Shaping a nanobody against a DUF4296 protein

The surface this nanobody covers is mostly helical, with charged side chains set among hydrophobic ones. It belongs to a DUF4296 domain-containing protein from Cytophagia. Every structure here, like every gain, loss or tie, is computed rather than measured.

The target sequence: MSLFILACSNEKKPERLLSEAEMTRVIIEIYINEERINRMNLRRDSAEKIFSLAKPIIFEKIGVSDTLFRESLTYYAANPVALEKIYAVVVDSLNLMEQRLTVKPEEVQ

The starting nanobody: QVQLVESGGGLVQSGDSLRLSCTASGRTFRDLLMGWYRQAPGKRRELVADITSNGISVYADSVKGRFTISRDNTKDTVYLQMNSLKPEDTAVYYCNALDLSSGETYWGKGTQVTVSS

Structure prediction before any mutation:
Amino acid sequence: MSLFILACSNEKKPERLLSEAEMTRVIIEIYINEERINRMNLRRDSAEKIFSLAKPIIFEKIGVSDTLFRESLTYYAANPVALEKIYAVVVDSLNLMEQRLTVKPEEVQ
Amino acid sequence: QVQLVESGGGLVQSGDSLRLSCTASGRTFRDLLMGWYRQAPGKRRELVADITSNGISVYADSVKGRFTISRDNTKDTVYLQMNSLKPEDTAVYYCNALDLSSGETYWGKGTQVTVSS
């Protein structure tokens, strides 16, 4: 029985897919939010709860759905050329953020 | 406390080019992920392009090959070069900045781009 052939054909290019720009923005915003929560030095279950409340806000801000993000991530994870472009922007942004976090000039002590 | 001022919108014909500019002030421009969104009547706001401080850019599928985002860090300005414009590119275009250190997002007031057939 060749049911797998039909399933493979349906998954190759979903009709609705976040763009590389949308994927990049969501990943960057999620990472920034995780780093901010980690710096609060909360217990893990409290940090996870705060993060789960923040994710819908990130999706609403960018104007994308959680469901479409998860489906798009699955697609891009299986497509290395497209994934490489997304990661180039993410890594470049994260490197800048790392430099900024080690030089925190405006905090009141 | 980033302020964004856009310019360059207007009415053009299908096939024309247009260049948008957005100047940022208030915070260190290099700490900002700069981008453009657009919103057509009756549609949700759509991310068009982002560009990092080092010039790495990504685009929406609908504009790849026609639009180019660029930035000049010495002028605190981001640009969107829009070539081969189509009526479906008609929208209000918004400059956007994400402060990578705080996670705060800043928006310009938008500039209208109208492409007639």
């Amino acid at each position: 029985m060749s049911l797998f052939i039909l399933a493979c054909s349906n998954e190759k290019k979903p009709e609705r897919l976040l763009s590389e720009a949308e994927m990049t923005r969501v990943i960057i915003e999620i990472y920034i939010n995780e780093e901010r929560i980690n710096r609060m030095n909360l217990r893990r279950d409290s940090a996870e709860k705060i993060f789960s409340l923040a994710k819908p806000i990130i999706f609403e801000k960018i104007g994308v759905s959680d469901t479409l993000f998860r489906e798009s991530l699955t697609y891009y994870a299986a497509n290395p050329v497209a994934l490489e472009k997304i990661y180039a922007v993410v890594v470049d942004s994260l490197n800048l953020m790392e430099q900024r976090l080690t030089v925190k000039p405006e905090e009141v002590q | 406390q980033v302020q964004l001022v856009e310019s360059g919108g207007g009415l053009v014909q299908s096939g024309d080019s247009l260049r948008l500019s957005c100047t940022a002030s208030g915070r260190t421009f290099r700490d900002l992920l700069m981008g453009w969104y657009r919103q057509a009547p009756g549609k949700r706001r759509e991310l068009v392009a982002d560009i990092t401080s080092n010039g790495i850019s990504v685009y929406a599928d609908s504009v790849k090959g026609r639009f180019t985002i660029s930035r000049d860090n010495t002028k605190d300005t981001v640009y969107l070069q829009m070539n081969s414009l189509k009526p479906e590119d008609t929208a209000v275009y918004y400059c956007n900045a994400l402060d990578l250190s705080s996670g705060e997002t800043y928006w310009g007031k938008g500039t209208q781009v109208t492409v007639s057939s």

Numbering runs sequentially along each chain, without an antibody scheme. Each mutant changes only the binder and is compared with the parent sequence, the best design so far.

Q: How does R27->K + R30->L + L33->Y + N54->Y affect the favourability of binding? R27 has no steady contact. On the target, R30 grazes L96, L33 rests against R25, and N54 hydrogen-bonds to D92.

A: It is predicted to stay about level, so the parent stands. The binder sits differently, with L30 against target R25, Y33 against M97 and R100, and Y54 against R25, E29, I62 and V64. The new contacts may offset those lost.

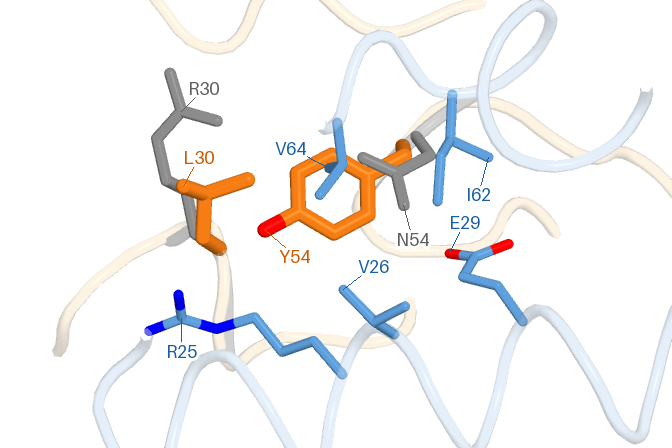
N54->Y and R30->L near target R25, E29, I62 and V64, with the old binder laid onto the new pose, old side chains gray, new ones orange and target residues blue. In every panel, a dashed line is a polar contact in that particular model; some don't hold up in repeat predictions, and the text doesn't count them.

Q: Does binding get better or worse with N54->H + N96->Y + L98->Y + S101->E? N54 and N96 hydrogen-bond to target D92 and R25 respectively, L98 touches R25 and E29, and S101 touches R100.

A: Worse, by prediction, and no reliable pose emerges. Disrupted hydrogen bonds may contribute.

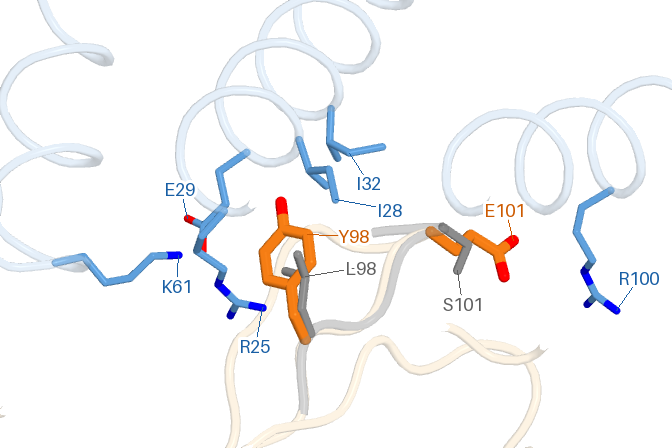
L98->Y and S101->E near target R25, E29 and R100.

Q: Imagine Y59->P + S101->P. Y59 skims target S19, E20 and A21, while S101 meets R100. How would affinity compare?

A: Predicted affinity is lower, and the placement is uncertain. Proline restricts the backbone and could distort either loop.

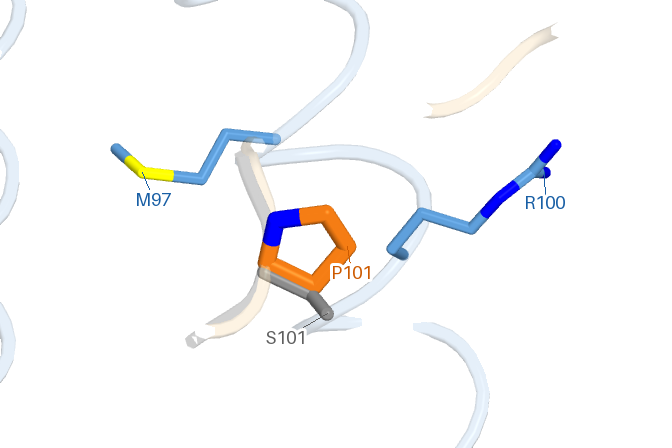
S101->P beside target M97 and R100.

Q: What does N54->V + S102->N do to binding? N54 hydrogen-bonds to target D92, and the backbone of S102 to target R36.

A: Computed favourability drops sharply, with no settled pose. Valine's side chain cannot hydrogen-bond to D92, which may be part of the cost.

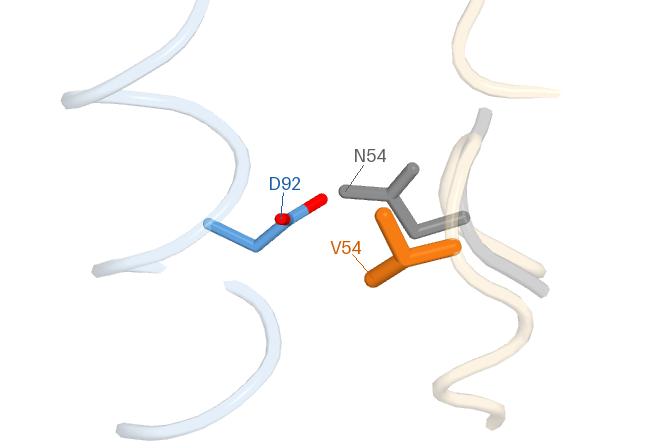
N54->V beside target D92.

Q: Is L100->R + S101->D better or worse? These CDR3 residues lie against target S93 and R100, respectively.

A: Much worse, according to the model, which cannot place the binder reliably. The added charges may be costly to bury.

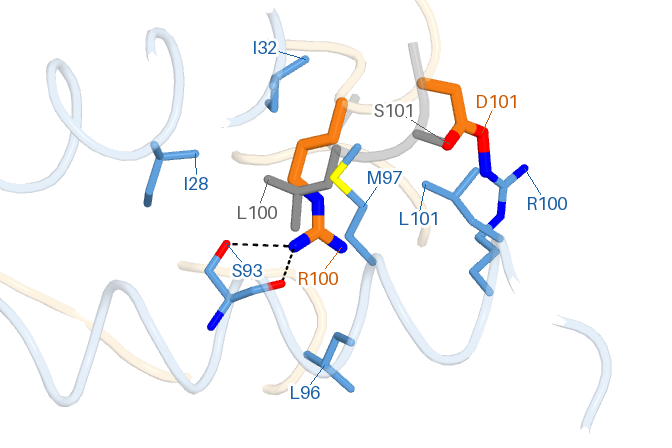
L100->R and S101->D near target I32, S93, L96 and R100.

Q: Suppose we make R27->S + L98->F + L100->S + S102->T. R27 has no steady partner, L98 touches target R25 and E29, L100 touches S93, and the S102 backbone bonds to R36. Where does affinity land?

A: Far below the parent's, in the prediction. Without a dependable pose, the loss cannot be traced to one change.

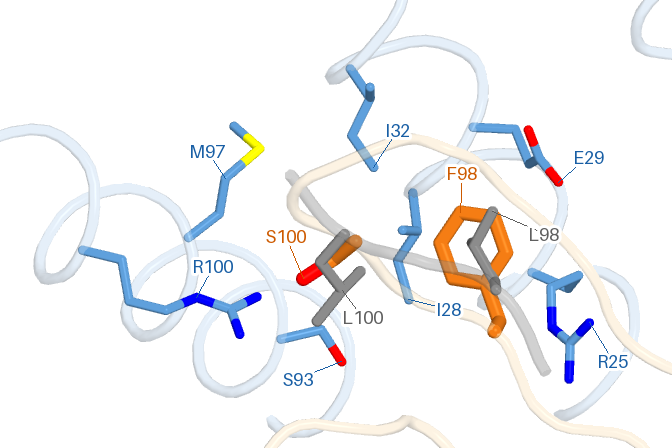
L98->F and L100->S near target R25, E29 and S93.

Q: How does binding respond to L33->G + D50->Y + S57->I + S102->D? L33 touches target R25, D50 forms a salt bridge with it, and the two serine backbones bond to target K85 and R36.

A: It is predicted to become far less favourable, and the pose is unresolved. Taking both an acid and a packing partner from R25 is a plausible cause.

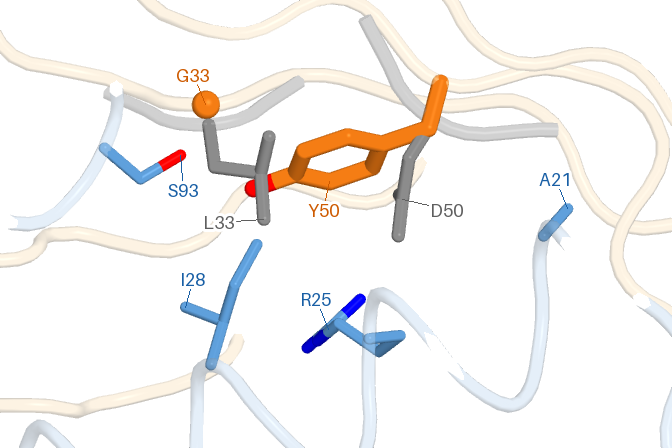
D50->Y and L33->G near target A21, R25 and I28.

Q: Does R30->S + I56->G + V58->A + G103->I help or hurt? R30 grazes target L96, I56 covers A88, V89 and D92, V58 meets E20, A21, T24, K85 and V89, and the G103 backbone bonds to K61.

A: It is expected to hurt badly, and no clear pose results. Shrinking the two CDR2 side chains probably strips packing from target V89.

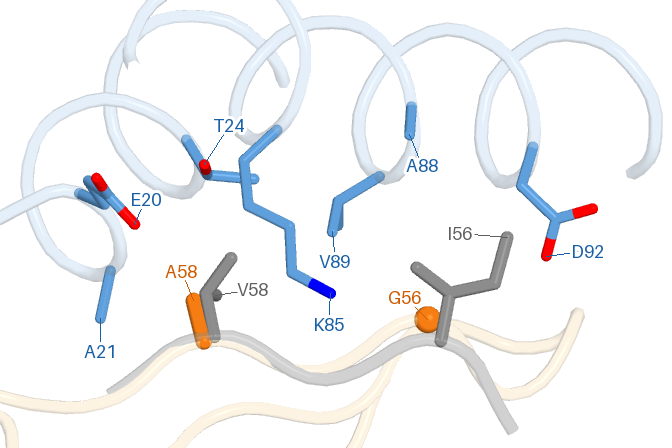
V58->A and I56->G near target A21, T24, V89 and D92, with the mutant laid onto the parent's pose.

Q: Picture S57->E + V58->M. The S57 backbone bonds to target K85, and V58 nestles by A21, T24 and V89. How would affinity compare?

A: Modelled affinity is lower, with the pose in doubt. Methionine may be too long for valine's space.

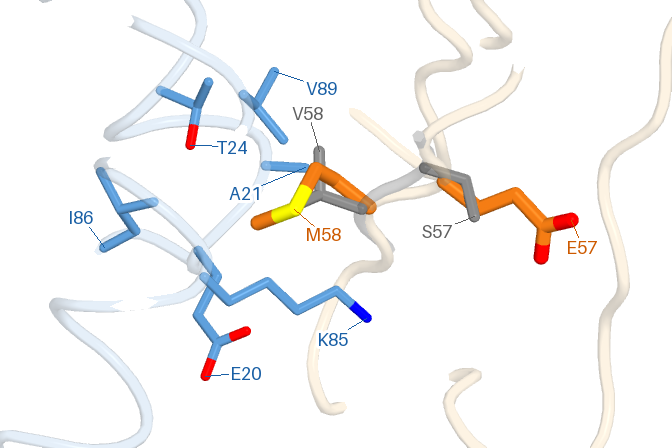
V58->M and S57->E near target A21, T24, K85 and V89.

Q: How is binding affected by V58->I + L98->I? V58 occupies that same niche, and L98 lies against target R25 and E29.

A: Predicted favourability goes down, and the binder has no convincing placement. Both changes keep hydrophobic character, which suggests that shape matters.

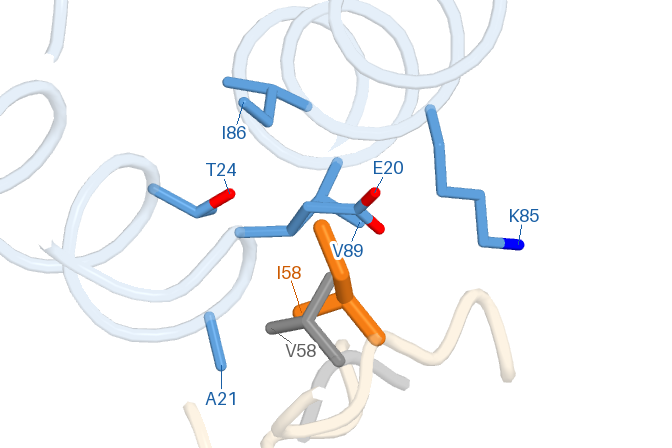
V58->I among target A21, T24, K85 and V89.

Q: Is binding better or worse with T28->N + L98->F? T28 has no steady contact, while L98 touches target R25 and E29.

A: Better, the model predicts, and this becomes the parent sequence. F98 lies against target I28, E29 and I32, and binder L33 also reaches I28. Binder N28 has no steady partner. The ring plausibly suits this hydrophobic patch, though it is not tested alone and did not rescue the earlier mutant carrying it.

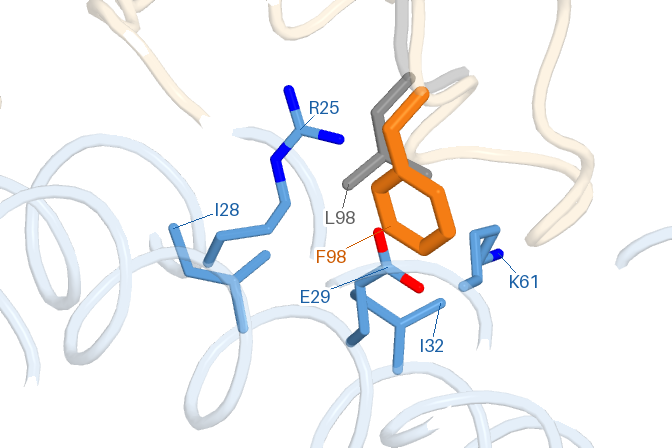
L98->F near target R25, I28, E29 and I32.

Q: Imagine I56->K + S57->A + N96->E + S101->Y. I56 touches target V89 and D92, the S57 backbone bonds to K85, N96 bonds to R25, and S101 now only brushes M97. How would affinity compare?

A: Predicted affinity is higher, and all four changes carry forward. K56 forms a salt bridge with target D92, while A57 gives up the K85 bond. E96 pairs with target R25 and K61, despite the like charge of E29 nearby. Y101 lies against target R100 and L101 and bonds through its backbone to R39. Binder W107 gains contact with K61, and V58 loses E20. Charge pairing and broader packing probably outweigh the losses.

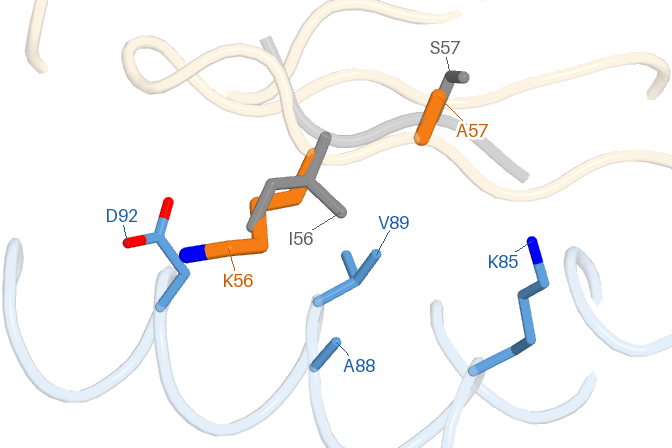
I56->K and S57->A near target K85, A88, V89 and D92.

Q: What happens to binding with Y59->W + E104->D? Y59 skims target S19, E20 and A21, and E104 has no steady contact.

A: Computed favourability goes up, making this the parent sequence. W59 only grazes target A21, D104 finds no steady partner, and K56 loses its salt bridge. The contacts do not explain the gain.

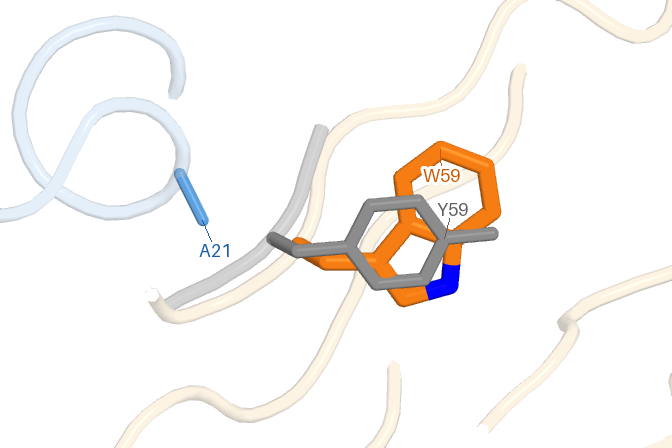
Y59->W beside target A21.

Q: Does L33->A + A57->F help or hurt? L33 rests on target R25 and I28, while A57 brushes V89.

A: It is predicted to hurt greatly, leaving no trustworthy pose. Alanine may leave a gap, or phenylalanine may crowd the interface.

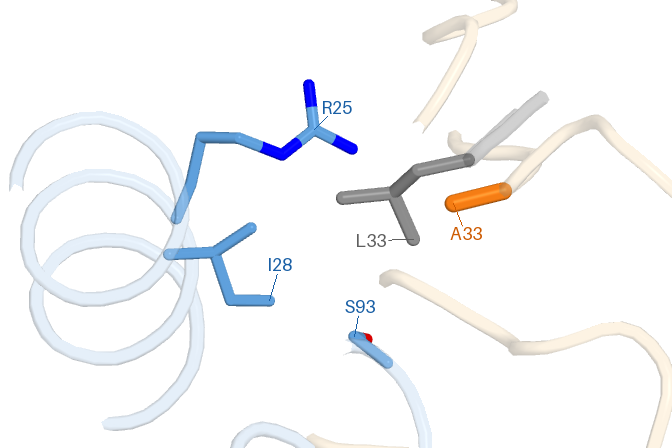
L33->A near target R25, I28 and S93.

Q: Consider G35->K + N54->F. G35 just reaches target R25, and N54 hydrogen-bonds to D92. Where does affinity land?

A: Far lower, by prediction, with the placement unclear. Lysine could repel R25, and phenylalanine cannot replace the side-chain hydrogen bond.

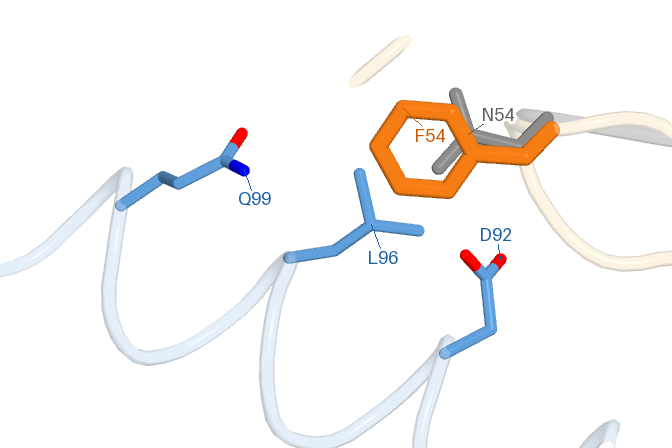
N54->F near target D92, L96 and Q99, with the mutant laid onto the parent's pose.

Q: How does G35->T + W59->H affect binding? The old residues lightly touch target R25 and A21, respectively.

A: Predicted favourability falls steeply. T35 still grazes R25, and H59 has no steady contact. Binder D50 loses its salt bridge to R25, L33 loses its packing, and D61 approaches the like-charged target E20. These shifts seem to outweigh new contacts from binder V58 and F98.

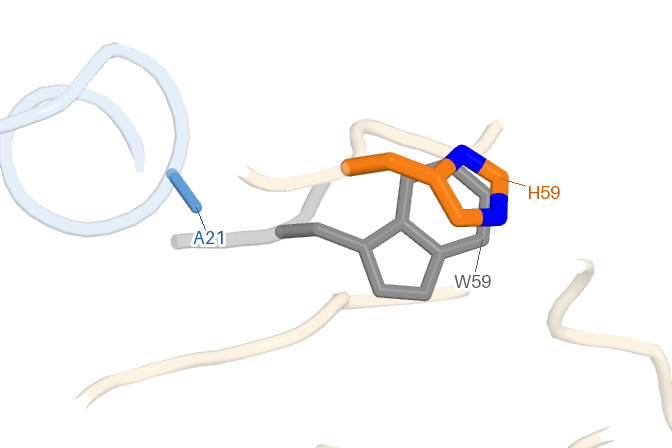
W59->H beside target A21.

Q: Is N54->Y + E96->I better or worse? N54 bonds to target D92, and E96 forms salt bridges with R25 and K61.

A: Much worse, in the model. The binder shifts pose, with Y54 on target I57 and I96 brushing target M40. Losing those polar anchors may unseat it.

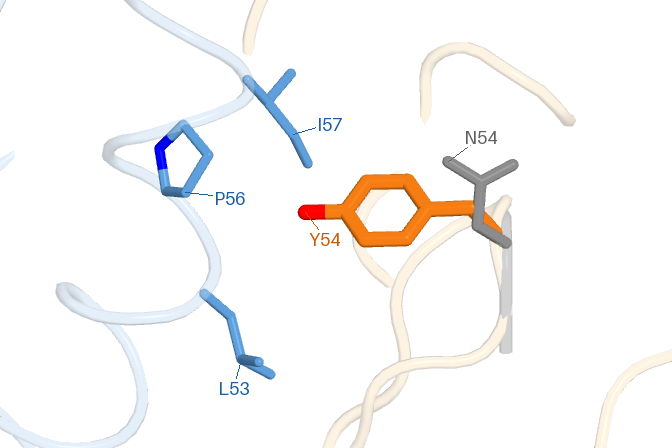
N54->Y near target L53, P56 and I57, with the old binder laid onto the new pose.

Q: Imagine S53->T + V58->I. S53 grazes target L96, and V58 sits against A21, T24 and V89. How would affinity compare?

A: Predicted affinity is far lower. T53 settles on target L96, but I58 trades T24 and V89 for E20. Binder K64 loses its salt bridge to E20, while L47 and L100 lose target R25 and L96. The extra bulk may nudge the interface out of register.

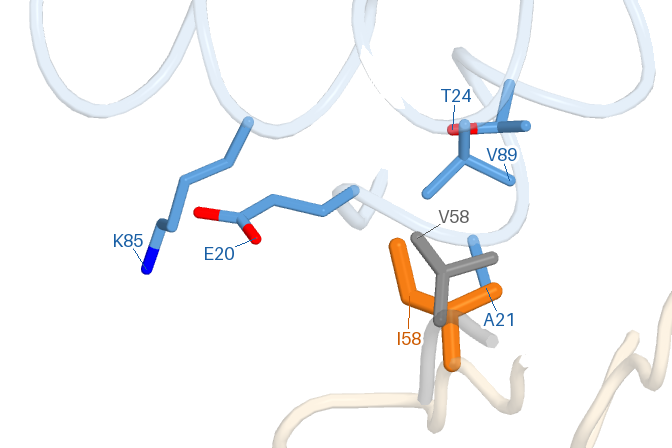
V58->I near target E20, A21, T24 and V89.

The best design carries T28->N + I56->K + S57->A + Y59->W + N96->E + L98->F + S101->Y + E104->D and is predicted to bind far better than the start.

Its sequence: QVQLVESGGGLVQSGDSLRLSCTASGRNFRDLLMGWYRQAPGKRRELVADITSNGKAVWADSVKGRFTISRDNTKDTVYLQMNSLKPEDTAVYYCEAFDLYSGDTYWGKGTQVTVSS

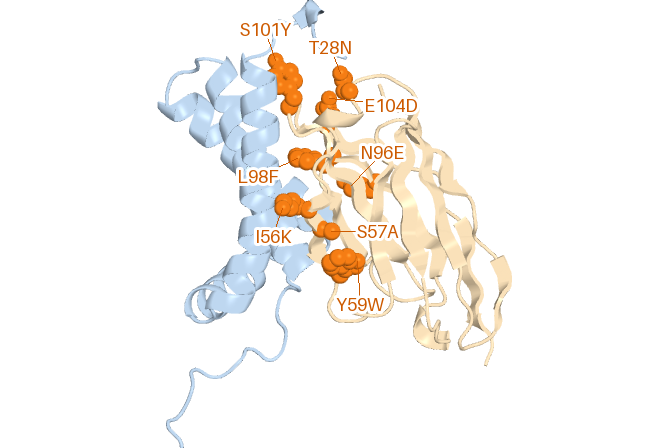
The final complex, with the target pale blue, the binder pale orange and side chains that differ from the start as orange spheres.

So what does this target want? The predictions favour acids facing its basic residues: binder D50 against R25, and E96 between R25 and K61. Binder D31 and K64 add salt bridges to target R100 and E20, while small polar side chains, T52 and N54, hydrogen-bond to target D92.

They also favour well-fitted packing. That means binder L33 on target R25 and I28, L47 by A21, valine at 58 among A21, T24 and V89, and L100 by I32 and L96. Aromatic rings appear to suit CDR3, with F98 against target I32 and Y101 against R100 and L101. Because the changes come in groups, these individual roles are inferences.

The predictions argue against removing the partners of target R25, resizing binder V58, enlarging G35, or putting prolines at 59 and 101. Replacing binder N54 at best breaks even, in a different pose. The favoured binder keeps these polar anchors and fits hydrophobic side chains closely around them.